A tryptophan almost at the C-terminus, side by side with a phenylalanine, is the most distinctive residue of this site on CcdB, the toxin of a type II toxin-antitoxin system from Providencia. Against it sits a 63-residue minibinder that makes its contacts through two helices. All structures and binding outcomes here are computed predictions, and none comes from an experiment.

The target sequence is: MQFIVYEYKRVSHYKMFVDVQSDIVNTPGRRMVIPLIESHNLSEKVSHSLFPVVNINGNDYRVMTTELTSVSETVMGKVTSDICTDADTIKNAINLMFWGV

The starting binder is: SREEIERKYEEAKRRFAAKVEEYRRKAEEDPENREYYLAEVEKYERYLEAAEHVMFIFLEDLN

Predicted starting complex, target first:
């Protein structure tokens, strides 16, 4: 579901990801997602507009926007959060990545 | 407007396709760094595949 955060079911370099797929796009068995990394693992010099900070259960993560990818629903694990209140921030980051502004 | 978003989407696809071609050429011309260039090719190919999905993320907000 869009803006729901999931754990990966399998071992991954990233522990969690956020679903960003629009409800009007139907791709059976796959979702468009962006991985999340704990904020302390990324330099503060890295753009906060392109790689925004979101808070998940009291911890800060960076949205790794340039790592946007399609994943199988089979790797989507436990729901950890709903970050729909960050939707505009995340959409702006995607816009910066794809359209250069 | 829908038309403006569609035009931006097509421009982004052209830019990503150009990057794919650029990095494929660099991989042939500079084999010492081939692994790096092919990783960039893979990245921009993912963006091309994702581009329609990304466009619809923004189209869903239109009136």
């Amino acid at each position: 579901m869009q803006f729901i955060v999931y754990e990966y079911k399998r071992v991954s370099h990233y522990k969690m990801f956020v679903d960003v797929q629009s409800d009007i796009v139907n791709t059976p068995g796959r979702r468009m997602v962006i991985p999340l990394i704990e904020s302390h693992n990324l330099s503060e010099k890295v753009s906060h507009s392109l790689f925004p900070v979101v808070n998940i259960n009291g911890n800060d993560y960076r949205v790794m926007t340039t790592e946007l990818t399609s994943v199988s629903e089979t790797v989507m694990g436990k729901v950890t959060s709903d970050i729909c209140t960050d939707a505009d921030t995340i959409k702006n980051a995607i816009n910066l990545m794809f359209w250069g502004v | 407007s829908r038309e403006e978003i569609e035009r931006k989407y097509e421009e982004a696809k052209r830019r990503f396709a150009a990057k794919v071609e650029e990095y494929r050429r660099k991989a042939e011309e500079d084999p010492e760094n081939r692994e790096y260039y092919l990783a960039e090719v893979e990245k921009y190919e993912r963006y091309l595949e994702a581009a329609e999905h990304v466009m619809f993320i923004f189209l869903e907000d239109l009136n």

The aromatic pair is the target's F98 and W99, on a helix that also presents K91, I94, N95 and M97. The binder's first helix touches the pair, while its second crosses that helix and reaches M32 on a strand and the loops around S22 and T66. Every mutation is in the binder, and each mutant is compared with the parent, meaning the best design up to that point.

The first mutant is R15K, on the first helix, where the arginine hydrogen-bonds to the backbone of target F98. Predicted binding is essentially unchanged, and the parent stays. Lysine makes the same bond, so either long, positive side chain seems able to do the job.

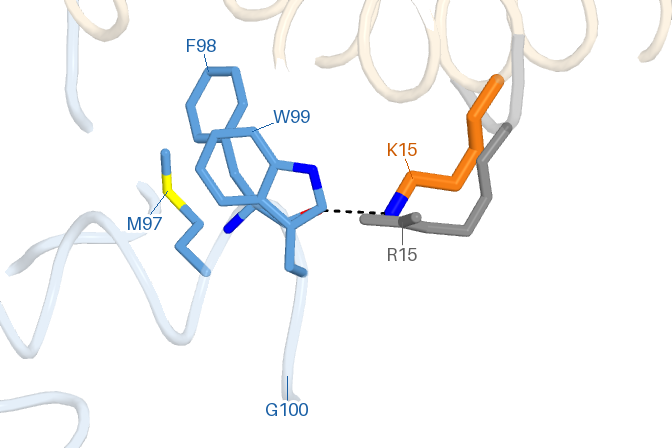
R15K beside target M97, F98, W99 and G100, with the old side chain in gray, the new one in orange and target residues in blue. In every panel, a dashed line is a polar contact in that particular model; some don't hold up in repeat predictions, and the text doesn't count them.

E52W replaces a second-helix glutamate that has no consistent contact with the target. Predicted affinity increases, and this mutant becomes the parent. The tryptophan lies against target V25, and binder F56 gains a backbone hydrogen bond to target S22, though binder H53 leaves target T27. Covering a hydrophobic loop residue from a previously idle position probably accounts for the gain.

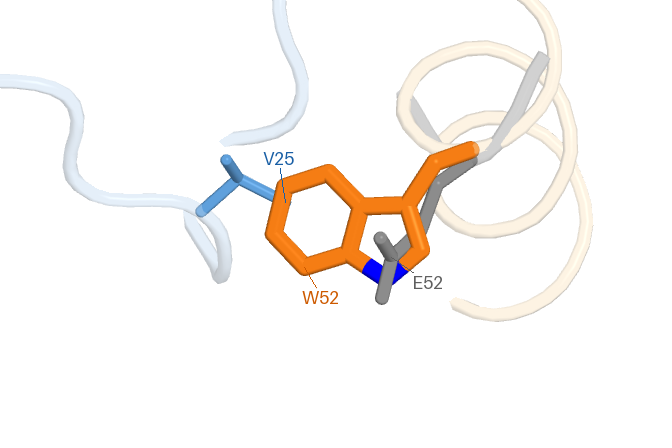
E52W and target V25.

F58W enlarges a ring that rests on target K91, I94, N95 and W99. Predicted binding is weaker. The indole hydrogen-bonds to target N95, keeps W99 and reaches V101, but gives up K91 and I94. In this parent, the shift toward the target's C-terminus apparently costs more than it earns.

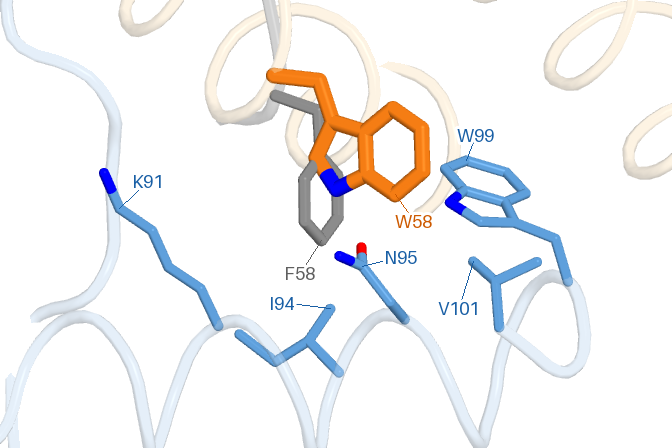
F58W among target K91, I94, N95, W99 and V101.

A12F, H53F and D61E come together. In the parent, A12 touches target W99, H53 lies on target M32, and D61 forms a salt bridge with target K91. Predicted affinity falls sharply, and the mutant has no reliable placement on the target. A phenyl ring may not fit where alanine meets W99, but the three mutations cannot be separated.

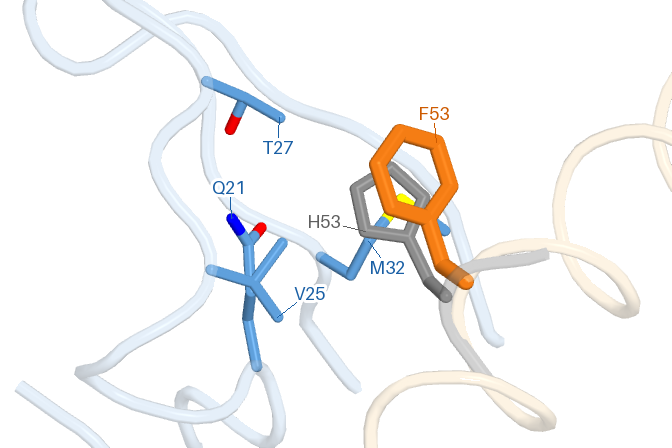
H53F with target Q21, V25, T27 and M32.

V54L lengthens a side chain in the middle of the interface, against target I94 and F98. Predicted binding is reduced. Leucine keeps both and adds target L68, and binder R46 engages target L68 and T69. However, binder Y47 loses its packing against target T66, and F56 and E60 each lose a contact with target S22. Extra bulk here may disturb how the whole helix sits.

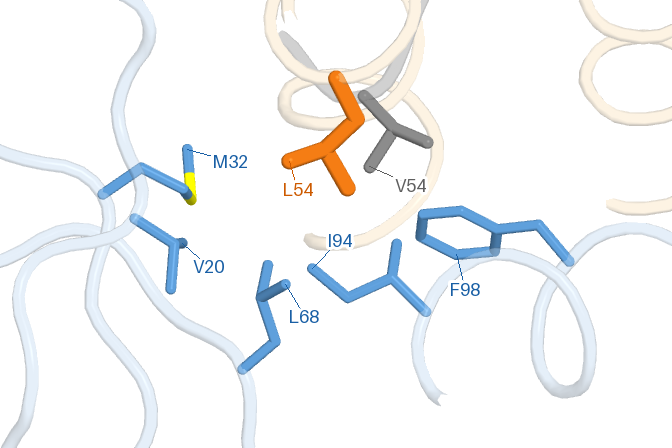
V54L surrounded by target V20, M32, L68, I94 and F98.

The next mutant combines R15N, R46Q and F58Y. In this parent R15 only grazes target F98 and W99, R46 brushes the target from T66 to T69, and F58 lies along the target helix from K91 to W99. Predicted binding is much weaker, with no trustworthy model of the complex. Two positive charges go and a hydroxyl enters a largely nonpolar contact, and any of these could be responsible.

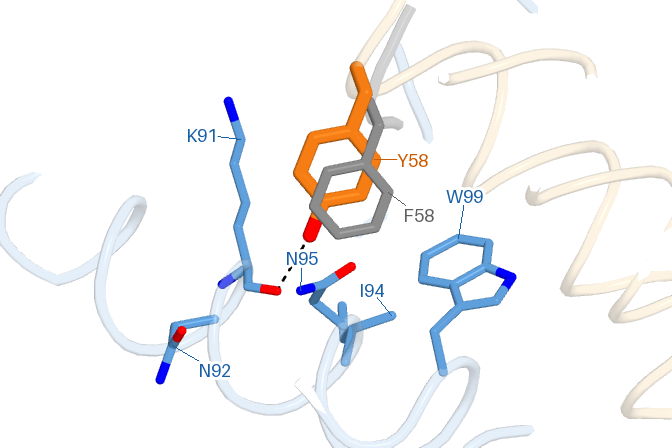
F58Y near target K91, N92, I94, N95 and W99.

F16M exchanges a first-helix ring that sits on target F98 for a flexible chain. Predicted affinity decreases. Methionine still touches F98, and binder R46 and E60 gain hydrogen bonds to the target backbone, but binder A12 comes away from target W99. A flat, rigid ring plausibly supports this part of the interface better.

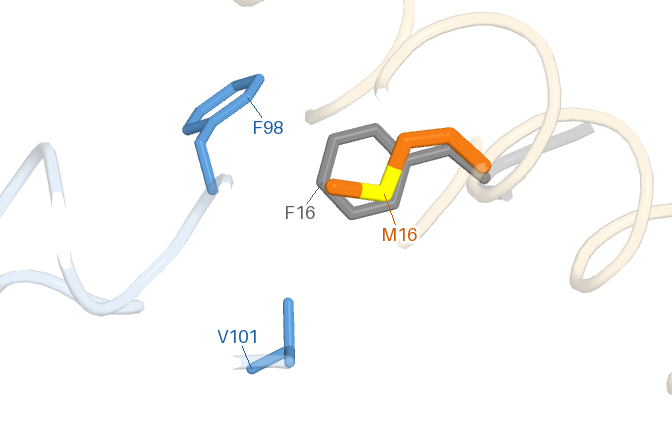
F16M with target F98 and V101.

R46N, A50D and D61E alter the arginine skimming the target's T66 loop, an alanine against target M32, and the aspartate paired with target K91. Predicted binding drops steeply, and no dependable pose emerges. A carboxylate pressed against methionine is a natural suspect, since burying a charge is costly, but it is not tested alone.

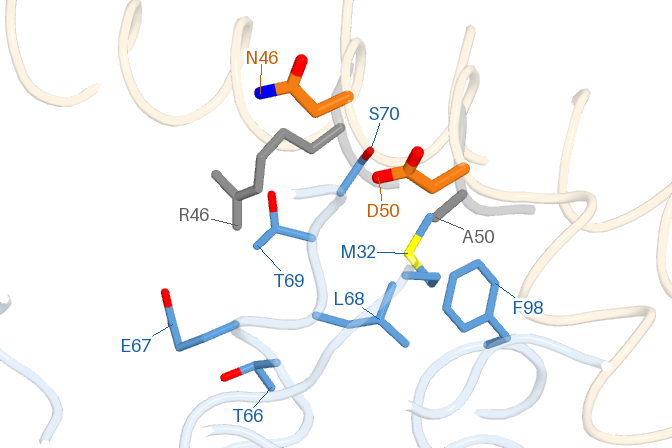
A50D and R46N, overlaid on the parent's pose, with target M32, T66 to S70 and F98.

R15K returns with F56L and D61E. Alongside R15's light touch on target F98 and W99 and D61's bridge to target K91, the parent has F56 covering target I24 and V25 and bonding through its backbone to S22. Predicted affinity falls. K15 bonds to the target's F98 backbone, but L56 hardly reaches V25, and E61, while keeping the bridge, approaches the like charge of target D88. Since R15K was neutral earlier, lost loop packing and repulsion are the likelier causes.

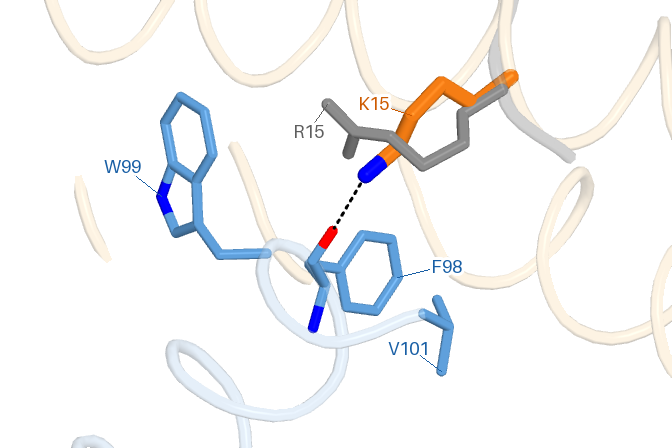
R15K beside target F98, W99 and V101.

A12M puts a long side chain where alanine touches target W99. Predicted binding is greatly reduced, and the complex cannot be modelled with confidence. This single mutation suggests that there is little room beside the target's indole, which would also fit the result for the mutant containing A12F.

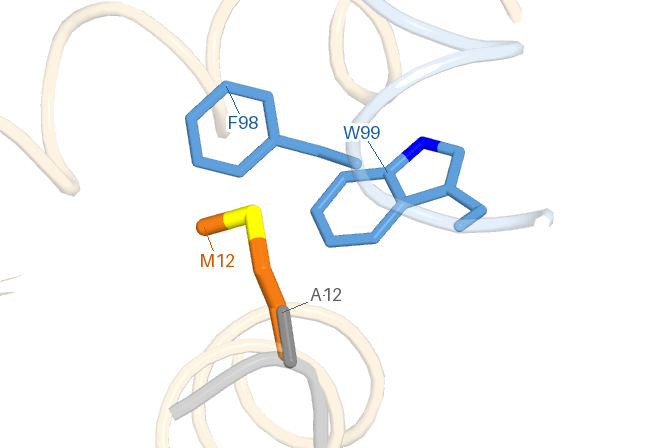
A12M, overlaid on the parent's pose, with target F98 and W99.

Y47K removes a tyrosine that hydrogen-bonds to the backbone of target T66 and rests against T66, M97 and F98. Predicted binding is weaker. Lysine makes only glancing contact with T66 and F98, and binder A50 loses target M32. The position seems to need a broad ring that can both cover nonpolar surface and donate a hydrogen bond.

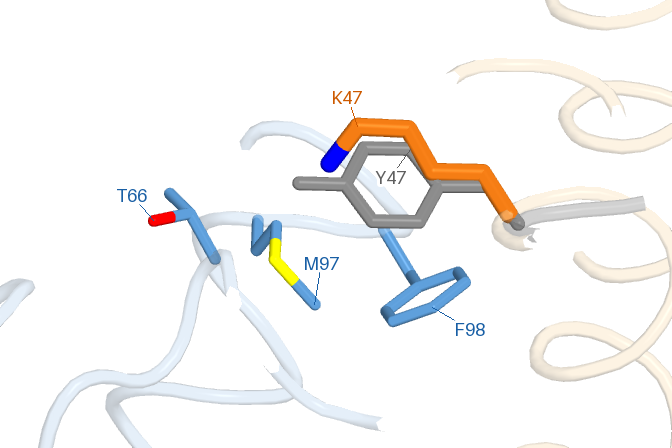
Y47K with target T66, M97 and F98.

V54A trims the valine lying on target I94 and F98. Predicted affinity rises, and the mutation is carried forward. Alanine touches target F98 and W99, binder R46 hydrogen-bonds to the backbone of target T66 and L68, and binder E49 meets target M32. Some packing by binder Y47 and A50 is lost. Taken with V54L, this suggests that a small side chain lets the helix settle better against the aromatic pair.

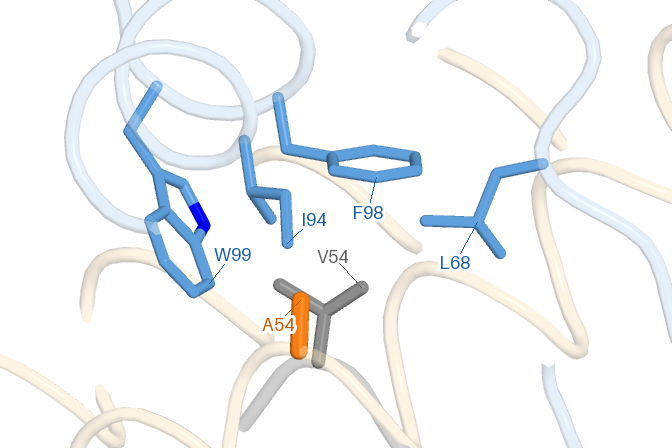
V54A among target L68, I94, F98 and W99.

E60L replaces a glutamate that hydrogen-bonds to target Q2 and S22, lies against S22 and I24, and forms a salt bridge with K91. Predicted affinity decreases drastically, leaving no credible pose. Leucine can make none of those polar interactions, which probably anchor this end of the helix.

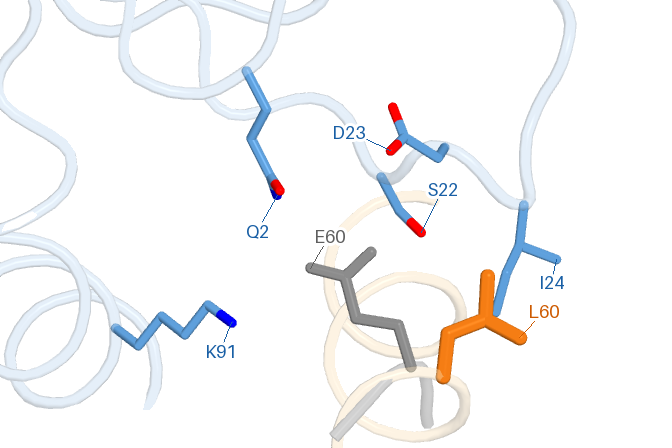
E60L, overlaid on the parent's pose, with target Q2, S22, D23, I24 and K91.

K8N, F56N and L62V are made together. K8 lies along target W99 and shares a backbone hydrogen bond with it, F56 covers target I24 and V25, and L62 has no lasting contact. Predicted binding is far weaker, and the binder's position is uncertain. Short, polar asparagines would be poor covers for either hydrophobic patch, though no single mutation can be blamed.

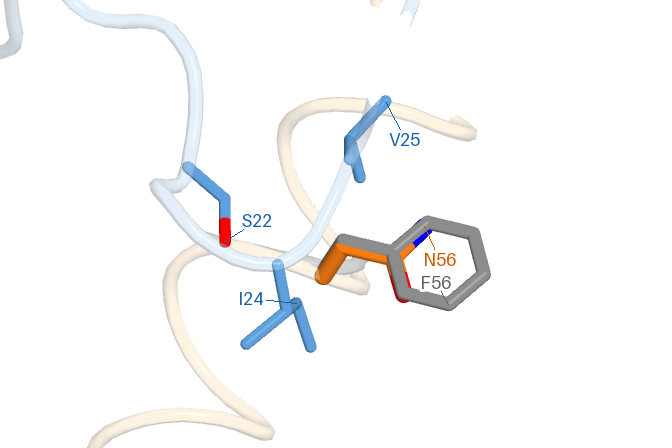
F56N beside target S22, I24 and V25.

F16Y adds a hydroxyl to the ring that rests on target F98. Predicted binding is reduced. Tyrosine keeps that contact and even adds a hydrogen bond to the backbone of target V101, so the contacts do not explain the loss.

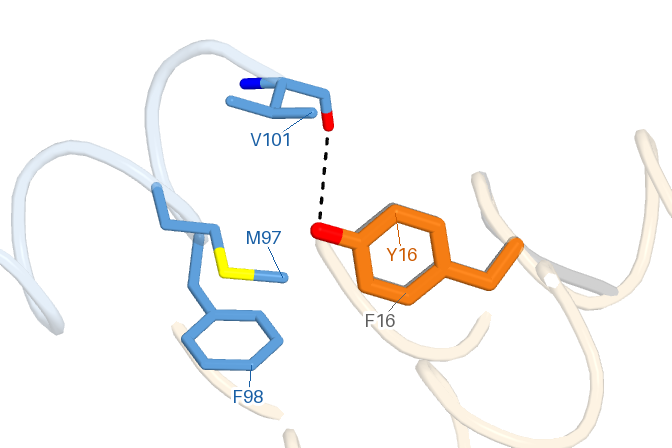
F16Y with target M97, F98 and V101.

A51D places a charge where alanine sits directly on target F98. Predicted affinity falls a long way, with no convincing arrangement of the two chains. Aspartate is both larger than alanine and costly to strip of water, so it probably cannot be accommodated against the ring.

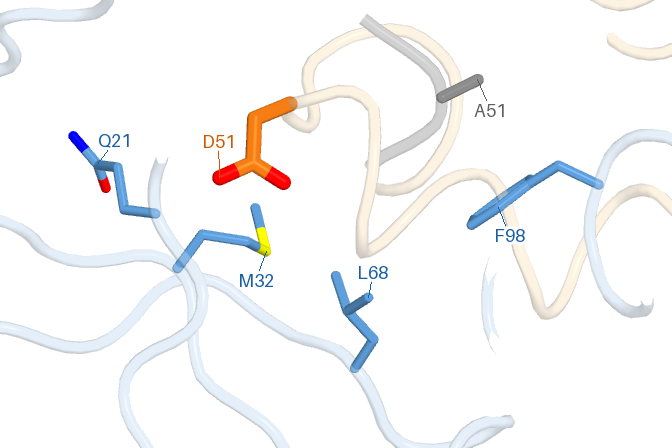
A51D, overlaid on the parent's pose, with target Q21, M32, L68 and F98.

E6Y, Y47W and F58W form the next mutant. E6 makes no regular target contact, Y47 bonds to the target's T66 backbone and touches M97 and F98, and F58 rests on target K91, I94, N95 and W99. Predicted binding is much stronger, and all three mutations pass into the new parent. Y6 stays clear of the target, W47 keeps the T66 bond and the M97 contact, and W58 lies on target N95, W99 and V101. F58W alone lowered predicted affinity when position 54 was valine, so its effect may depend on that neighbor or on its companions here. The credit cannot be divided among the three.

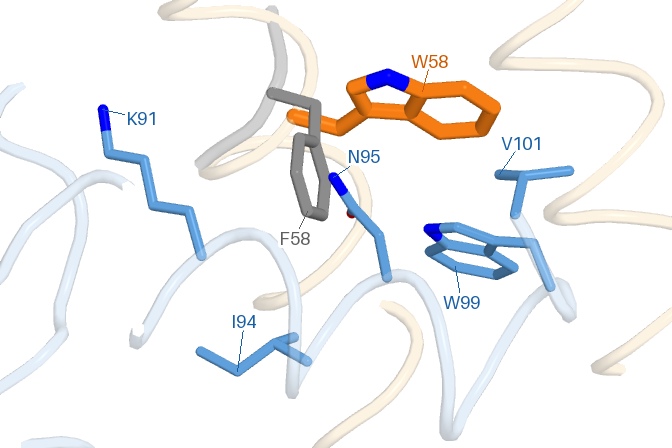
F58W in this triple mutant, among target K91, I94, N95, W99 and V101.

R46K changes an arginine that now hydrogen-bonds to the backbone of target T66 and L68 and lies against T69. Predicted affinity decreases sharply. Lysine keeps the charge but loses those bonds and scarcely touches T69. The loop apparently needs the reach and spread of donors that a guanidinium group offers.

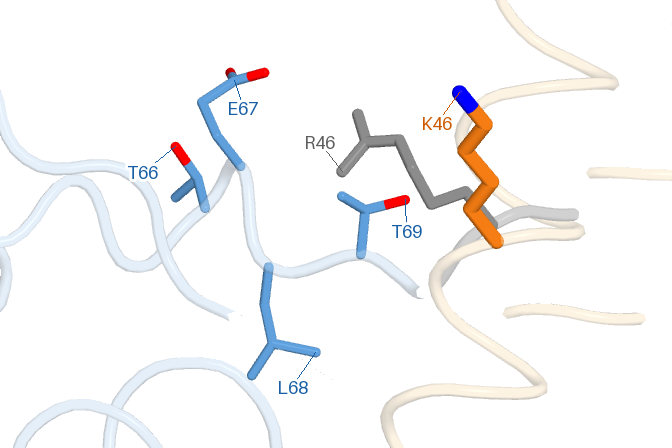
R46K beside target T66, E67, L68 and T69.

A54V restores valine where alanine touches target F98 and W99. Predicted binding is greatly reduced. Valine returns to target I94 and F98, binder Y9 loses target W99, and binder R46 trades its backbone bonds for a salt bridge with target E67. Binder E60 also nears the like charge of target D23. Once again, bulk at this position appears to shift contacts far along the helix.

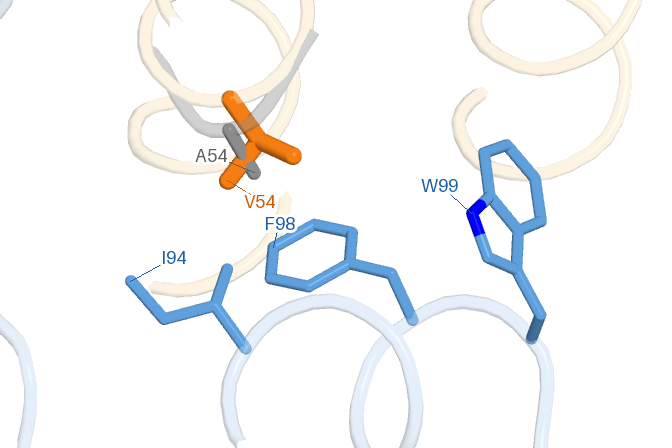
A54V with target I94, F98 and W99.

The best design overall carries E6Y, Y47W, E52W, V54A and F58W. Its predicted binding is far stronger than that of the starting binder, and its interface is modelled with confidence.

Its sequence is: SREEIYRKYEEAKRRFAAKVEEYRRKAEEDPENREYYLAEVEKYERWLEAAWHAMFIWLEDLN

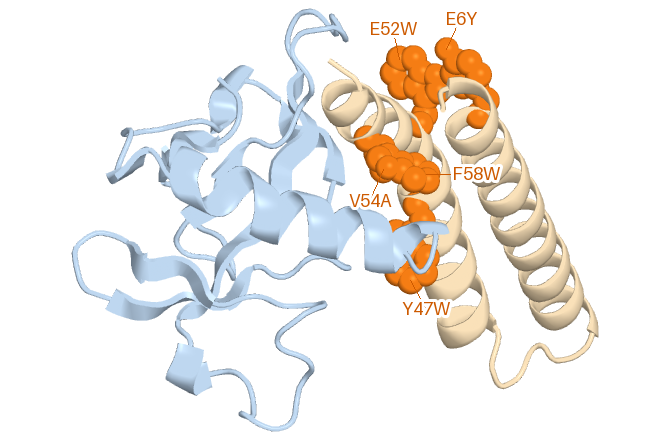
The final complex, with the target in pale blue, the binder in pale orange and side chains that differ from the start as orange spheres.

For this target, the predictions favor small side chains close against its F98 and W99, with larger ones around them. That means alanine at binder positions 12, 51 and 54, and probably at 50, with phenylalanine at 16 in preference to methionine or tyrosine. Aromatic side chains suit the surrounding patches: tryptophan at 52 and phenylalanine at 56 over the target's I24 and V25, and a ring with a hydrogen-bond donor at 47 by the target's T66 and M97. Tryptophan at 58 is favored only in the combination that includes A54, W47 and Y6.

Toward the ends of the interface, the predictions favor specific polar partners: arginine at binder position 46 for the backbone of target T66 and L68, glutamate at 60 for target Q2, S22 and K91, and aspartate at 61 for K91, although 61 was never changed alone. Position 15 tolerates arginine or lysine. The changes to avoid are added bulk at 12 or 54, a negative charge against target F98, lysine at 46 or 47, and a hydrophobic replacement for E60.